The binder covers the edge and one face of a small β-sheet, with its adjoining loops, in a domain of peptidase S9, a prolyl oligopeptidase from Indibacter alkaliphilus. All structures and binding changes described here are computed predictions, not experimental observations.

Target: MDKLYTLSDPQIAPDGKSILVVVAKPDTLTNKFKSSIHQVDIATQSSQQLTFDRVSVSSPKWSPSGTQMAFIAADAEKKSQIFVLTMAGGEAKQITNSPTGVLVFSWRPDGKMIAFSQFDEVANKKK

Starting binder, 64 residues: MLLVIVINLETGKEVIFAVERDGDKYRFILISDNKKLEPFPVRSLEEFWKYIFENPEYIEPIDQ

Co-folded model of the target and the binder:
Amino acid sequence: MDKLYTLSDPQIAPDGKSILVVVAKPDTLTNKFKSSIHQVDIATQSSQQLTFDRVSVSSPKWSPSGTQMAFIAADAEKKSQIFVLTMAGGEAKQITNSPTGVLVFSWRPDGKMIAFSQFDEVANKKK
Amino acid sequence: MLLVIVINLETGKEVIFAVERDGDKYRFILISDNKKLEPFPVRSLEEFWKYIFENPEYIEPIDQ
């Protein structure tokens, strides 16, 4: 059906040699996009998929040292959480358990902490 | 209400701020002791970190 994908949220690595990018494809069975995060080597343009078996991912951000990457993905309760992946290998680990979902986040410049926002449970309501 | 949460990735410990709008500025309130920071024109979490760098006592209990 659809043979095109979209690329968004490019994030240049701290060493300047690669880029994280969100690749989204339409899923014609569900009429929804599925997305994954890929690392693209700038010099060779080769790419490697970093996230697997997720409906959607977003907001990739390198840790300041370039050894980790954080991103937003849904948990089993369909709430957005932050996951951290070590670039050398291993599975992404969920580091937040927000009951209302993570909105935005940022690494502390030394890579030891993340700040993120969410609504409290009382504020997670309609107008 | 909006919260900003700082998490130490090694220990999993957190510090939680409530966020209030004060005109064109934002005020962060440390929930553990209701300590109110001075309002400042923070537009992003990157600017929040800059403020915390100048005032590290707010996250000292979880900073190693």
């Amino acid at each position: 059906m659809d043979k095109l994908y979209t690329l968004s949220d490019p994030q240049i690595a701290p060493d300047g040699k690669s880029i994280l990018v969100v690749v989204a494809k339409p899923d014609t069975l569900t009429n929804k996009f599925k997305s994954s995060i890929h690392q693209v080597d700038i010099a060779t343009q080769s790419s490697q998929q970093l996230t697997f078996d997720r409906v959607s991912v977003s907001s990739p951000k390198w840790s300041p040292s370039g050894t980790q990457m954080a991103f937003i993905a849904a948990d089993a309760e369909k709430k957005s959480q932050i996951f951290v992946l070590t670039m050398a290998g291993g599975e992404a680990k969920q580091i937040t358990n927000s009951p209302t979902g993570v909105l935005v986040f940022s690494w502390r410049p030394d890579g030891k902490m993340i700040a993120f926002s969410q609504f409290d449970e009382v504020a997670n309501k309609k107008k | 209400m909006l919260l900003v949460i700082v998490i130490n990735l090694e220990t999993g410990k957190e510090v939680i701020f409530a966020v209030e709008r004060d005109g064109d500025k934002y005020r962060f309130i440390l929930i553990s002791d209701n300590k109110k920071l001075e309002p400042f024109p923070v537009r992003s979490l990157e600017e929040f970190w800059k403020y915390i760098f100048e005032n590290p006592e707010y996250i000292e209990p979880i900073d190693q």

The binder's first strand pairs with the target's exposed strand, making backbone hydrogen bonds to target Lys112, Ile114, Phe116, Gln118 and Asp120. Its first helix lies across target Val104 to Pro109 and Ala115, and its second reaches target Met113. Each round alters the running best, initially this design.

Round 1 makes Val6→Phe/Phe48→Lys. In the first strand, binder Val6 touches target Met113; in the first helix, Phe48 touches target Ala115. The pair is predicted to impair binding. The new phenylalanine reaches Ala115, while the lysine makes no lasting contact. Crowding or the loss of a nonpolar ring could be responsible.

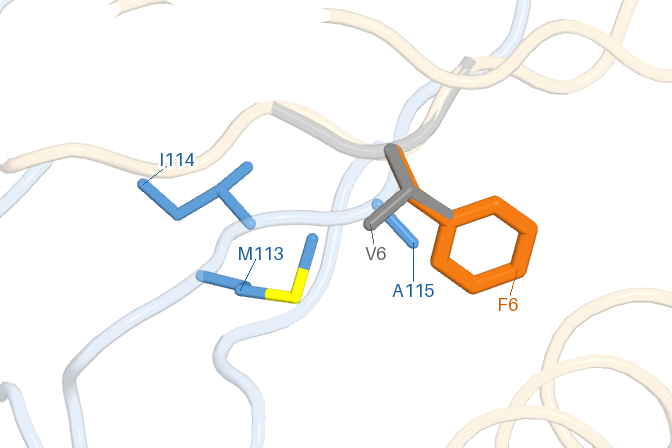
Val6→Phe beside target Met113, Ile114 and Ala115, with the old side chain gray, the new one orange and target residues blue. Only one of the repeated predictions is pictured each time, with dashes for its possible hydrogen bonds; only those that persist from model to model count as bonds in the text.

Round 2 tries Glu14→Asp/Leu45→Val. Binder Glu14, in the second strand, grazes target Phe116, while helical Leu45 spans target Val104, Phe105, Ser106, Ala115 and Phe116. The variant ranks lower. The aspartate loses touch and the valine only brushes Ser106, so shorter reach is a likely cause, though the substitutions cannot be separated.

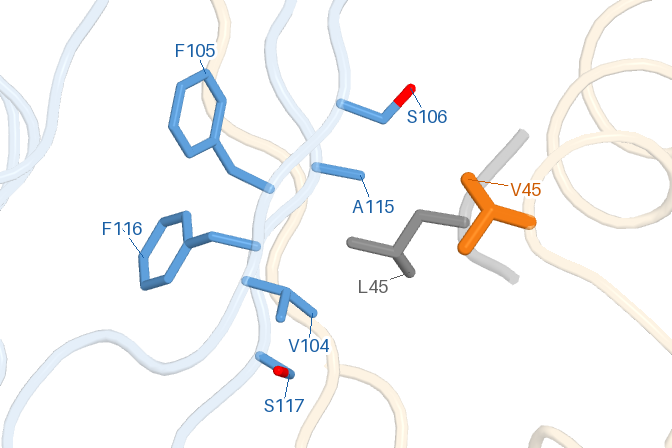
Leu45→Val with target Val104, Phe105, Ser106, Ala115 and Phe116.

In round 3, Leu2→Phe changes the strand residue resting against target Phe119. It scores level with the running best. The ring meets the same partner, apparently offering no advantage over leucine.

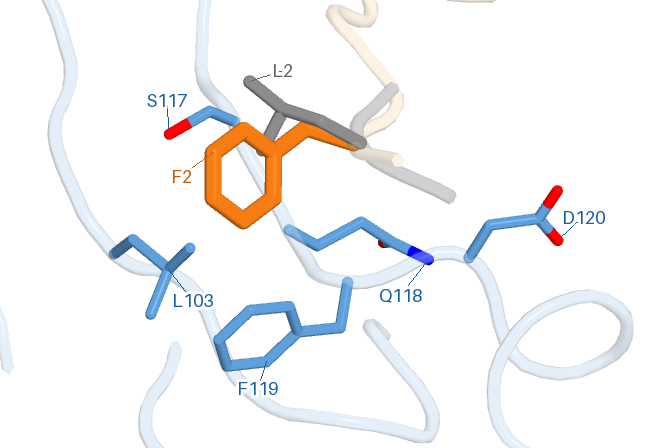
Leu2→Phe near target Gln118, Phe119 and Asp120.

Round 4 makes Val6→Ala, trimming a side chain that meets target Met113. This is expected to hurt. Alanine only skims target Met113, Ile114 and Ala115, and the salt bridge from binder Asp63 to target Arg108 disappears. A methyl group probably fills this space too poorly.

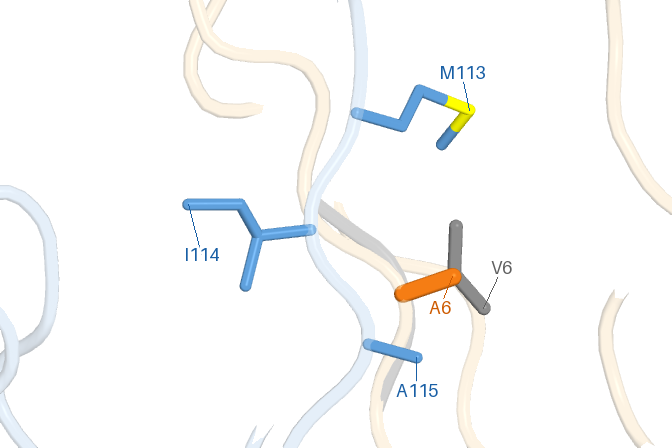
Val6→Ala beside target Met113, Ile114 and Ala115.

Round 5 tests Trp49→Phe in the first helix. The tryptophan hydrogen-bonds to the backbone of target Ser106 and Trp107 and lies against target residues 106–109 and 113–115. Predicted binding is essentially unchanged. Phenylalanine shifts toward target Val104, Phe105 and Phe116, while binder Phe53 takes over Trp107, Arg108 and Pro109. This rearrangement may offset the lost hydrogen bonds. The starting design remains the running best.

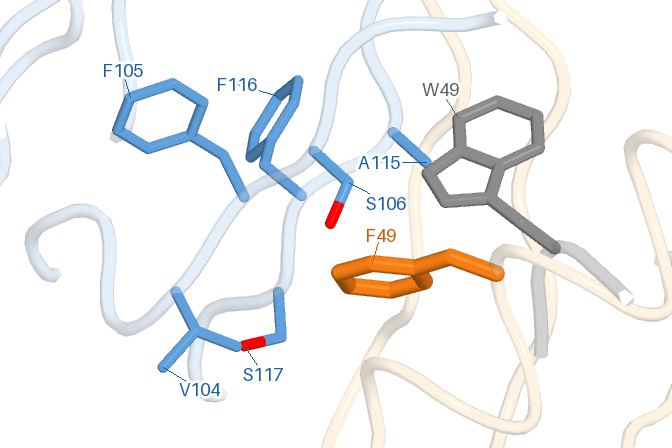
Trp49→Phe with target Val104, Phe105, Ser106, Ala115 and Phe116, the old binder laid onto the new pose.

Round 6 introduces Glu46→His, replacing a helical residue that hydrogen-bonds to target Ser106. The design ranks higher and becomes the running best. Histidine holds no persistent contact, but binder Val4 now meets target Ser117. The hydrogen bond seems dispensable, and the gain may be indirect.

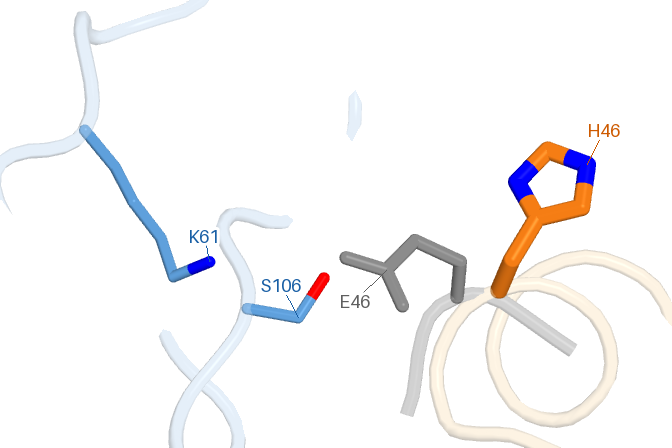
Glu46→His near target Lys61 and Ser106.

Round 7 combines Ile7→Ala/Leu9→Ile. Binder Ile7 lies against target Ile114 and Phe116; Leu9, in the following loop, touches target Ile95, Trp107 and Lys112 to Ile114. The result scores below the running best. Both backbone hydrogen bonds survive, but alanine loses its side-chain contacts and isoleucine no longer nestles against Lys112. Reduced nonpolar burial is a plausible cause.

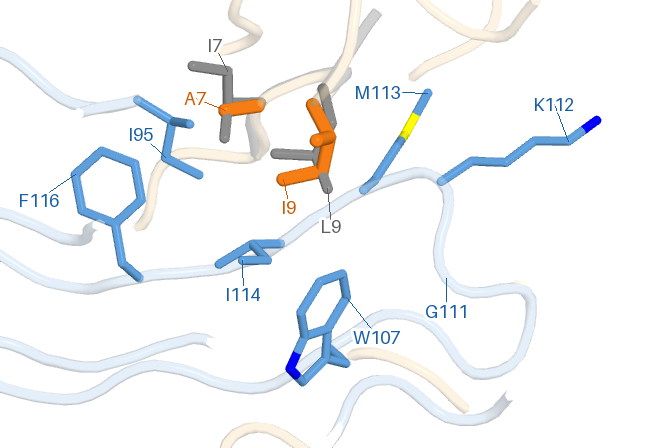
Ile7→Ala/Leu9→Ile among target Ile95, Trp107, Lys112, Ile114 and Phe116.

Round 8 makes Val15→Ala/Asn34→Glu, in the binder's second strand and a loop, where neither residue engages the target. The pair is predicted to improve binding and is carried forward alongside His46. The new residues also stay off the target, although binder Trp49 regains a contact with target Met113. The contacts do not clearly explain the gain, and neither substitution can be credited alone.

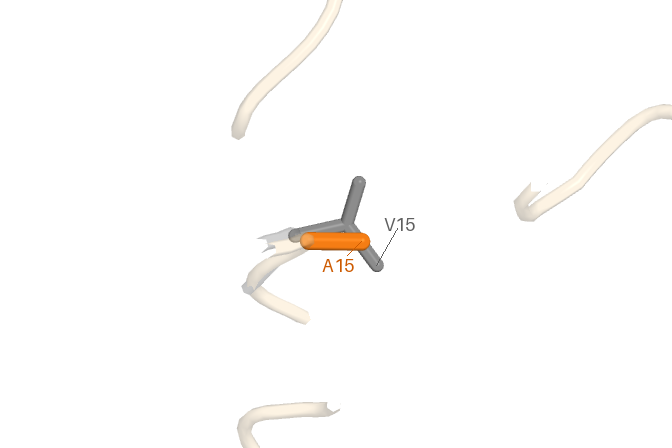
Val15→Ala, with no target residue close enough to draw.

In round 9, Glu14→Leu/His46→Glu alters two binder residues that now lack regular target contacts. The variant ranks about the same. Leucine stays clear, and the restored glutamate just grazes target Ser106. The earlier advantage of histidine may depend on context, or the leucine may mask its loss. The running best keeps His46.

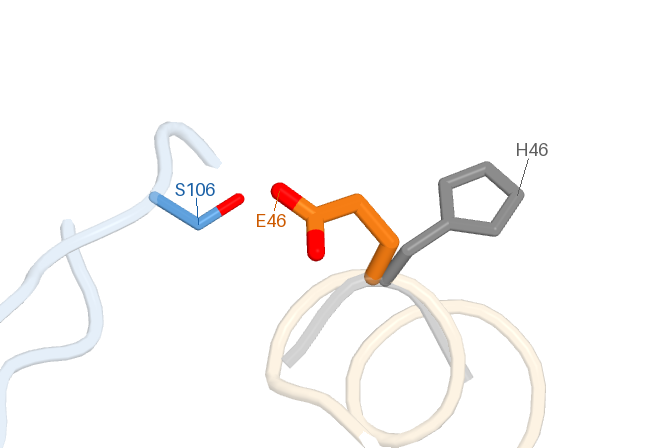
His46→Glu beside target Ser106.

Round 10 pairs Ile5→Val/Phe48→Leu. Binder Ile5 sits against target Phe116 and Gln118, and Phe48 against target Ala115. A large drop in binding is predicted. Valine keeps the strand's contacts, whereas the leucine loses Ala115 and binder Leu45 lets go of target Val104 and Phe105. Suspicion therefore falls on the helix.

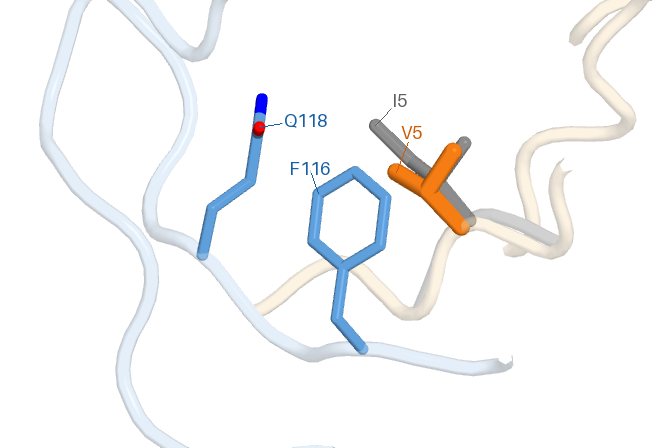
Ile5→Val with target Phe116 and Gln118.

Round 11 makes Pro61→Glu at a second-helix position that does not touch the target. It is expected neither to help nor to hurt. The glutamate also makes no contact, which probably explains the tolerance.

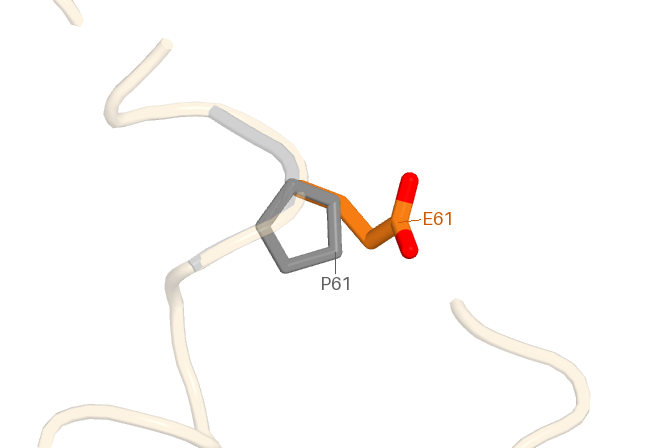
Pro61→Glu, with no target residue in drawing range.

Round 12 tries Leu37→Gly/Tyr51→Phe, in a loop and the first helix, both out of contact with the target. The design scores far below the running best. Neither replacement reaches the target, yet binder Met1, Val4 and Leu45 each lose a contact. A more flexible loop or a missing hydroxyl might disturb the binder's own fold.

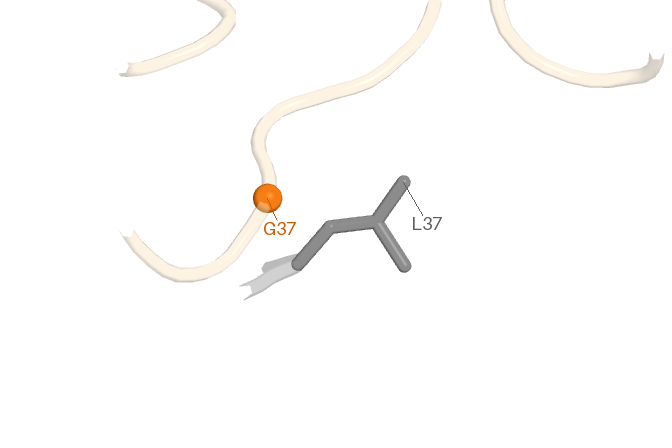
Leu37→Gly, with no target residue near enough to show.

Round 13 makes Met1→Tyr/Trp49→Ile. The terminal methionine touches and hydrogen-bonds to target Asp120, while the tryptophan spans target residues 107–109 and 113–115. The pair ranks much lower. Tyrosine preserves the backbone pairing but loses another hydrogen bond. Isoleucine reaches only target Ala115, and although binder Phe53 moves in, the branched side chain may be a poor stand-in for a broad ring.

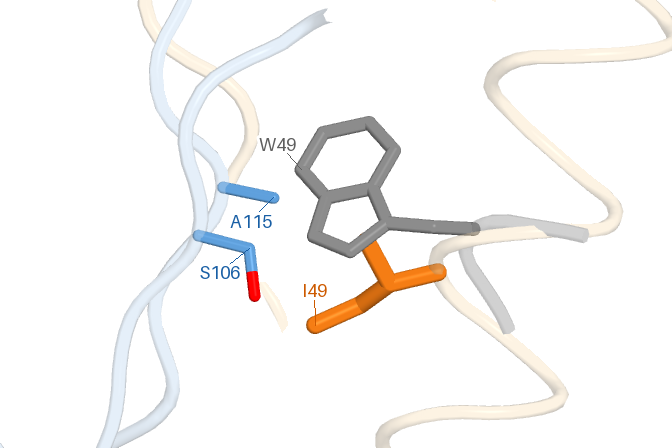
Trp49→Ile near target Ser106 and Ala115, the old binder laid onto the new pose.

Round 14 tests Leu45→Tyr/Ile62→Ala. Binder Leu45 covers target Val104 to Ser106 and Ala115; Ile62, in the second helix, touches target Met113. This is expected to hurt badly. Tyrosine keeps the leucine's partners and adds a hydrogen bond to the backbone of target Ser117. However, alanine leaves Met113, binder Phe48 leaves Ala115, and the salt bridge to target Arg108 breaks. The added bond apparently cannot make up for disturbed packing.

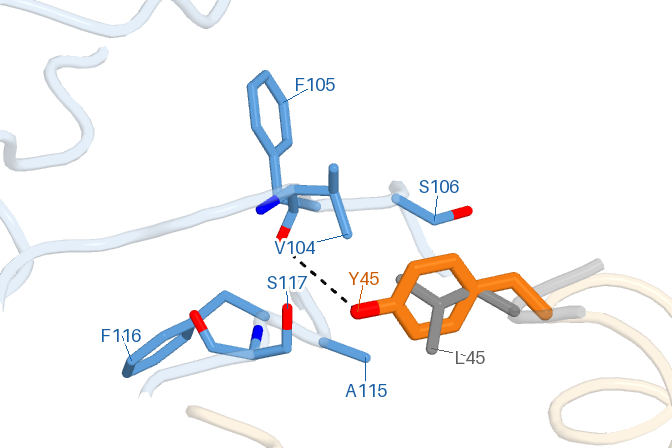
Leu45→Tyr among target Val104, Phe105, Ser106, Ala115 and Ser117.

In round 15, Val4→Lys replaces the strand residue that meets target Ser117. It is predicted to impair binding severely. Lysine only brushes target Ala115 and Phe116, and binder Leu45 loses target Val104, Phe105 and Ala115. A long, charged side chain probably fits poorly where strand and helix converge on the sheet.

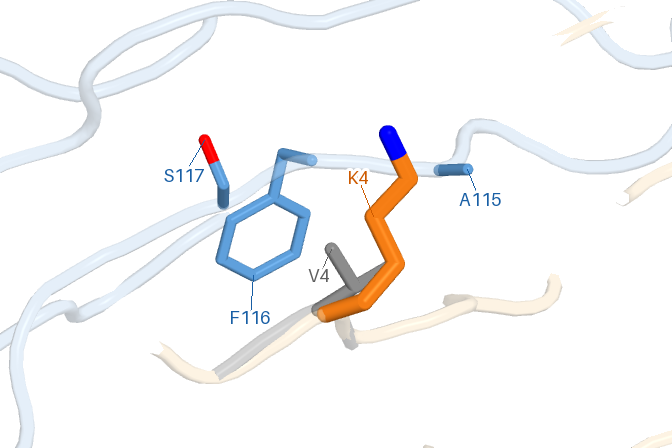
Val4→Lys beside target Ala115, Phe116 and Ser117.

Round 16 makes Phe48→Leu alone, changing the ring that touches target Ala115. The variant ranks far lower. Leucine falls short of the target, and binder Leu45 loses Phe105, Ser106 and Ala115. The ring seems to support the helix's seating as well as covering the small alanine. This substitution could by itself account for round 10.

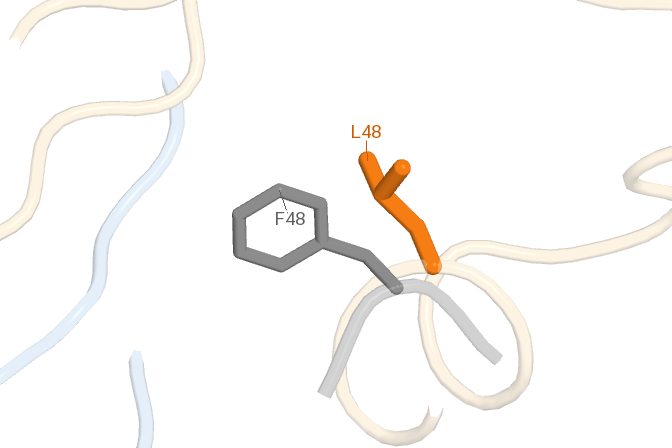
Phe48→Leu, the old binder laid onto the new pose, with no target residue close enough to draw.

Round 17 tries Ile5→Lys, at the strand position against target Phe116 and Gln118. It scores about even with the running best. Lysine retains both contacts and the backbone pairing, and adds a hydrogen bond to Gln118. Adjacent strand residues point to opposite faces, so unlike at binder position 4, the charge can probably stay exposed while the carbon chain does the packing.

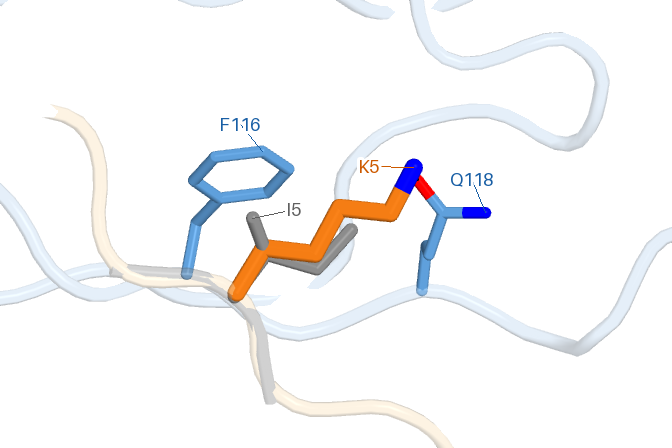
Ile5→Lys with target Phe116 and Gln118.

Round 18 makes Met1→Asn/Leu9→Phe. Binder Met1 engages target Asp120, while Leu9 touches target Ile95, Trp107, Lys112 and Ile114 and bonds to the Lys112 backbone. The combination ranks lower. Asparagine keeps only the backbone pairing; phenylalanine keeps the side-chain contacts but loses the hydrogen bond. Either end of the paired strand may have loosened.

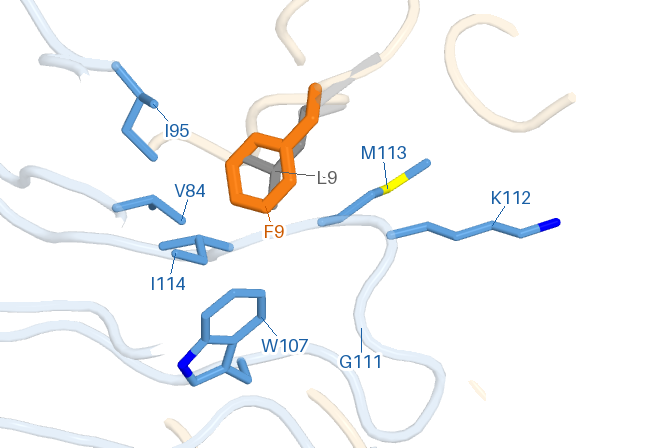
Leu9→Phe among target Ile95, Trp107, Lys112 and Ile114.

Round 19 tests Trp49→Met, replacing the ring that bonds to the backbone of target Ser106 and Trp107 and covers the neighbouring loop and strand. The design scores well below the running best. Methionine touches target Ser106, Arg108 and Met113 to Ala115, but makes no hydrogen bond. Since phenylalanine was tolerated without those bonds, a flat, rigid ring is probably what matters.

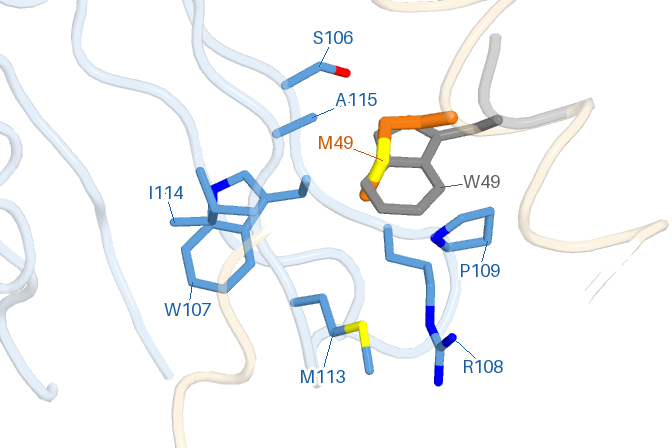
Trp49→Met among target Ser106, Trp107, Arg108, Pro109, Met113 and Ala115.

The best design overall comes from round 8 and carries Val15→Ala/Asn34→Glu/Glu46→His. It ranks far higher than the start, and its interface is predicted with confidence, although none of the three new residues consistently touches the target.

Final binder: MLLVIVINLETGKEAIFAVERDGDKYRFILISDEKKLEPFPVRSLHEFWKYIFENPEYIEPIDQ

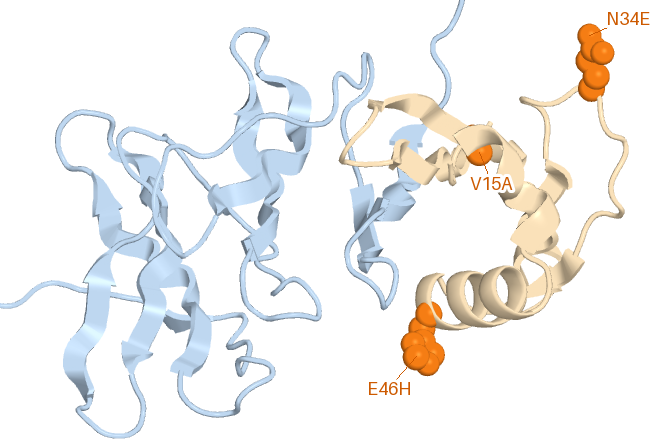
The final complex, with the target pale blue, the binder pale orange and side chains that differ from the start as orange spheres.

Against this target, the predictions favor a strand paired along target Lys112 to Asp120, backed by a helix with nonpolar side chains against the sheet. In that strand, they favor valine at binder positions 4 and 6 and, on evidence from paired substitutions, Ile7 and Leu9 over the patch around target Ile95, Trp107 and Ile114. Binder position 2 accepts leucine or phenylalanine, and position 5 isoleucine or lysine. In the helix, they favor phenylalanine at 48 over target Ala115, an aromatic ring at 49 and, less certainly, leucine at 45. The best design also covers target Met113 with binder Ile59 and Ile62 and pairs Asp63 with target Arg108.

The predictions disfavor lysine at position 4, alanine at 6, aliphatic replacements for the rings at 48 and 49, and trading close packing for an extra hydrogen bond. They also advise care with residues away from the interface, where substitutions moved predicted binding in both directions.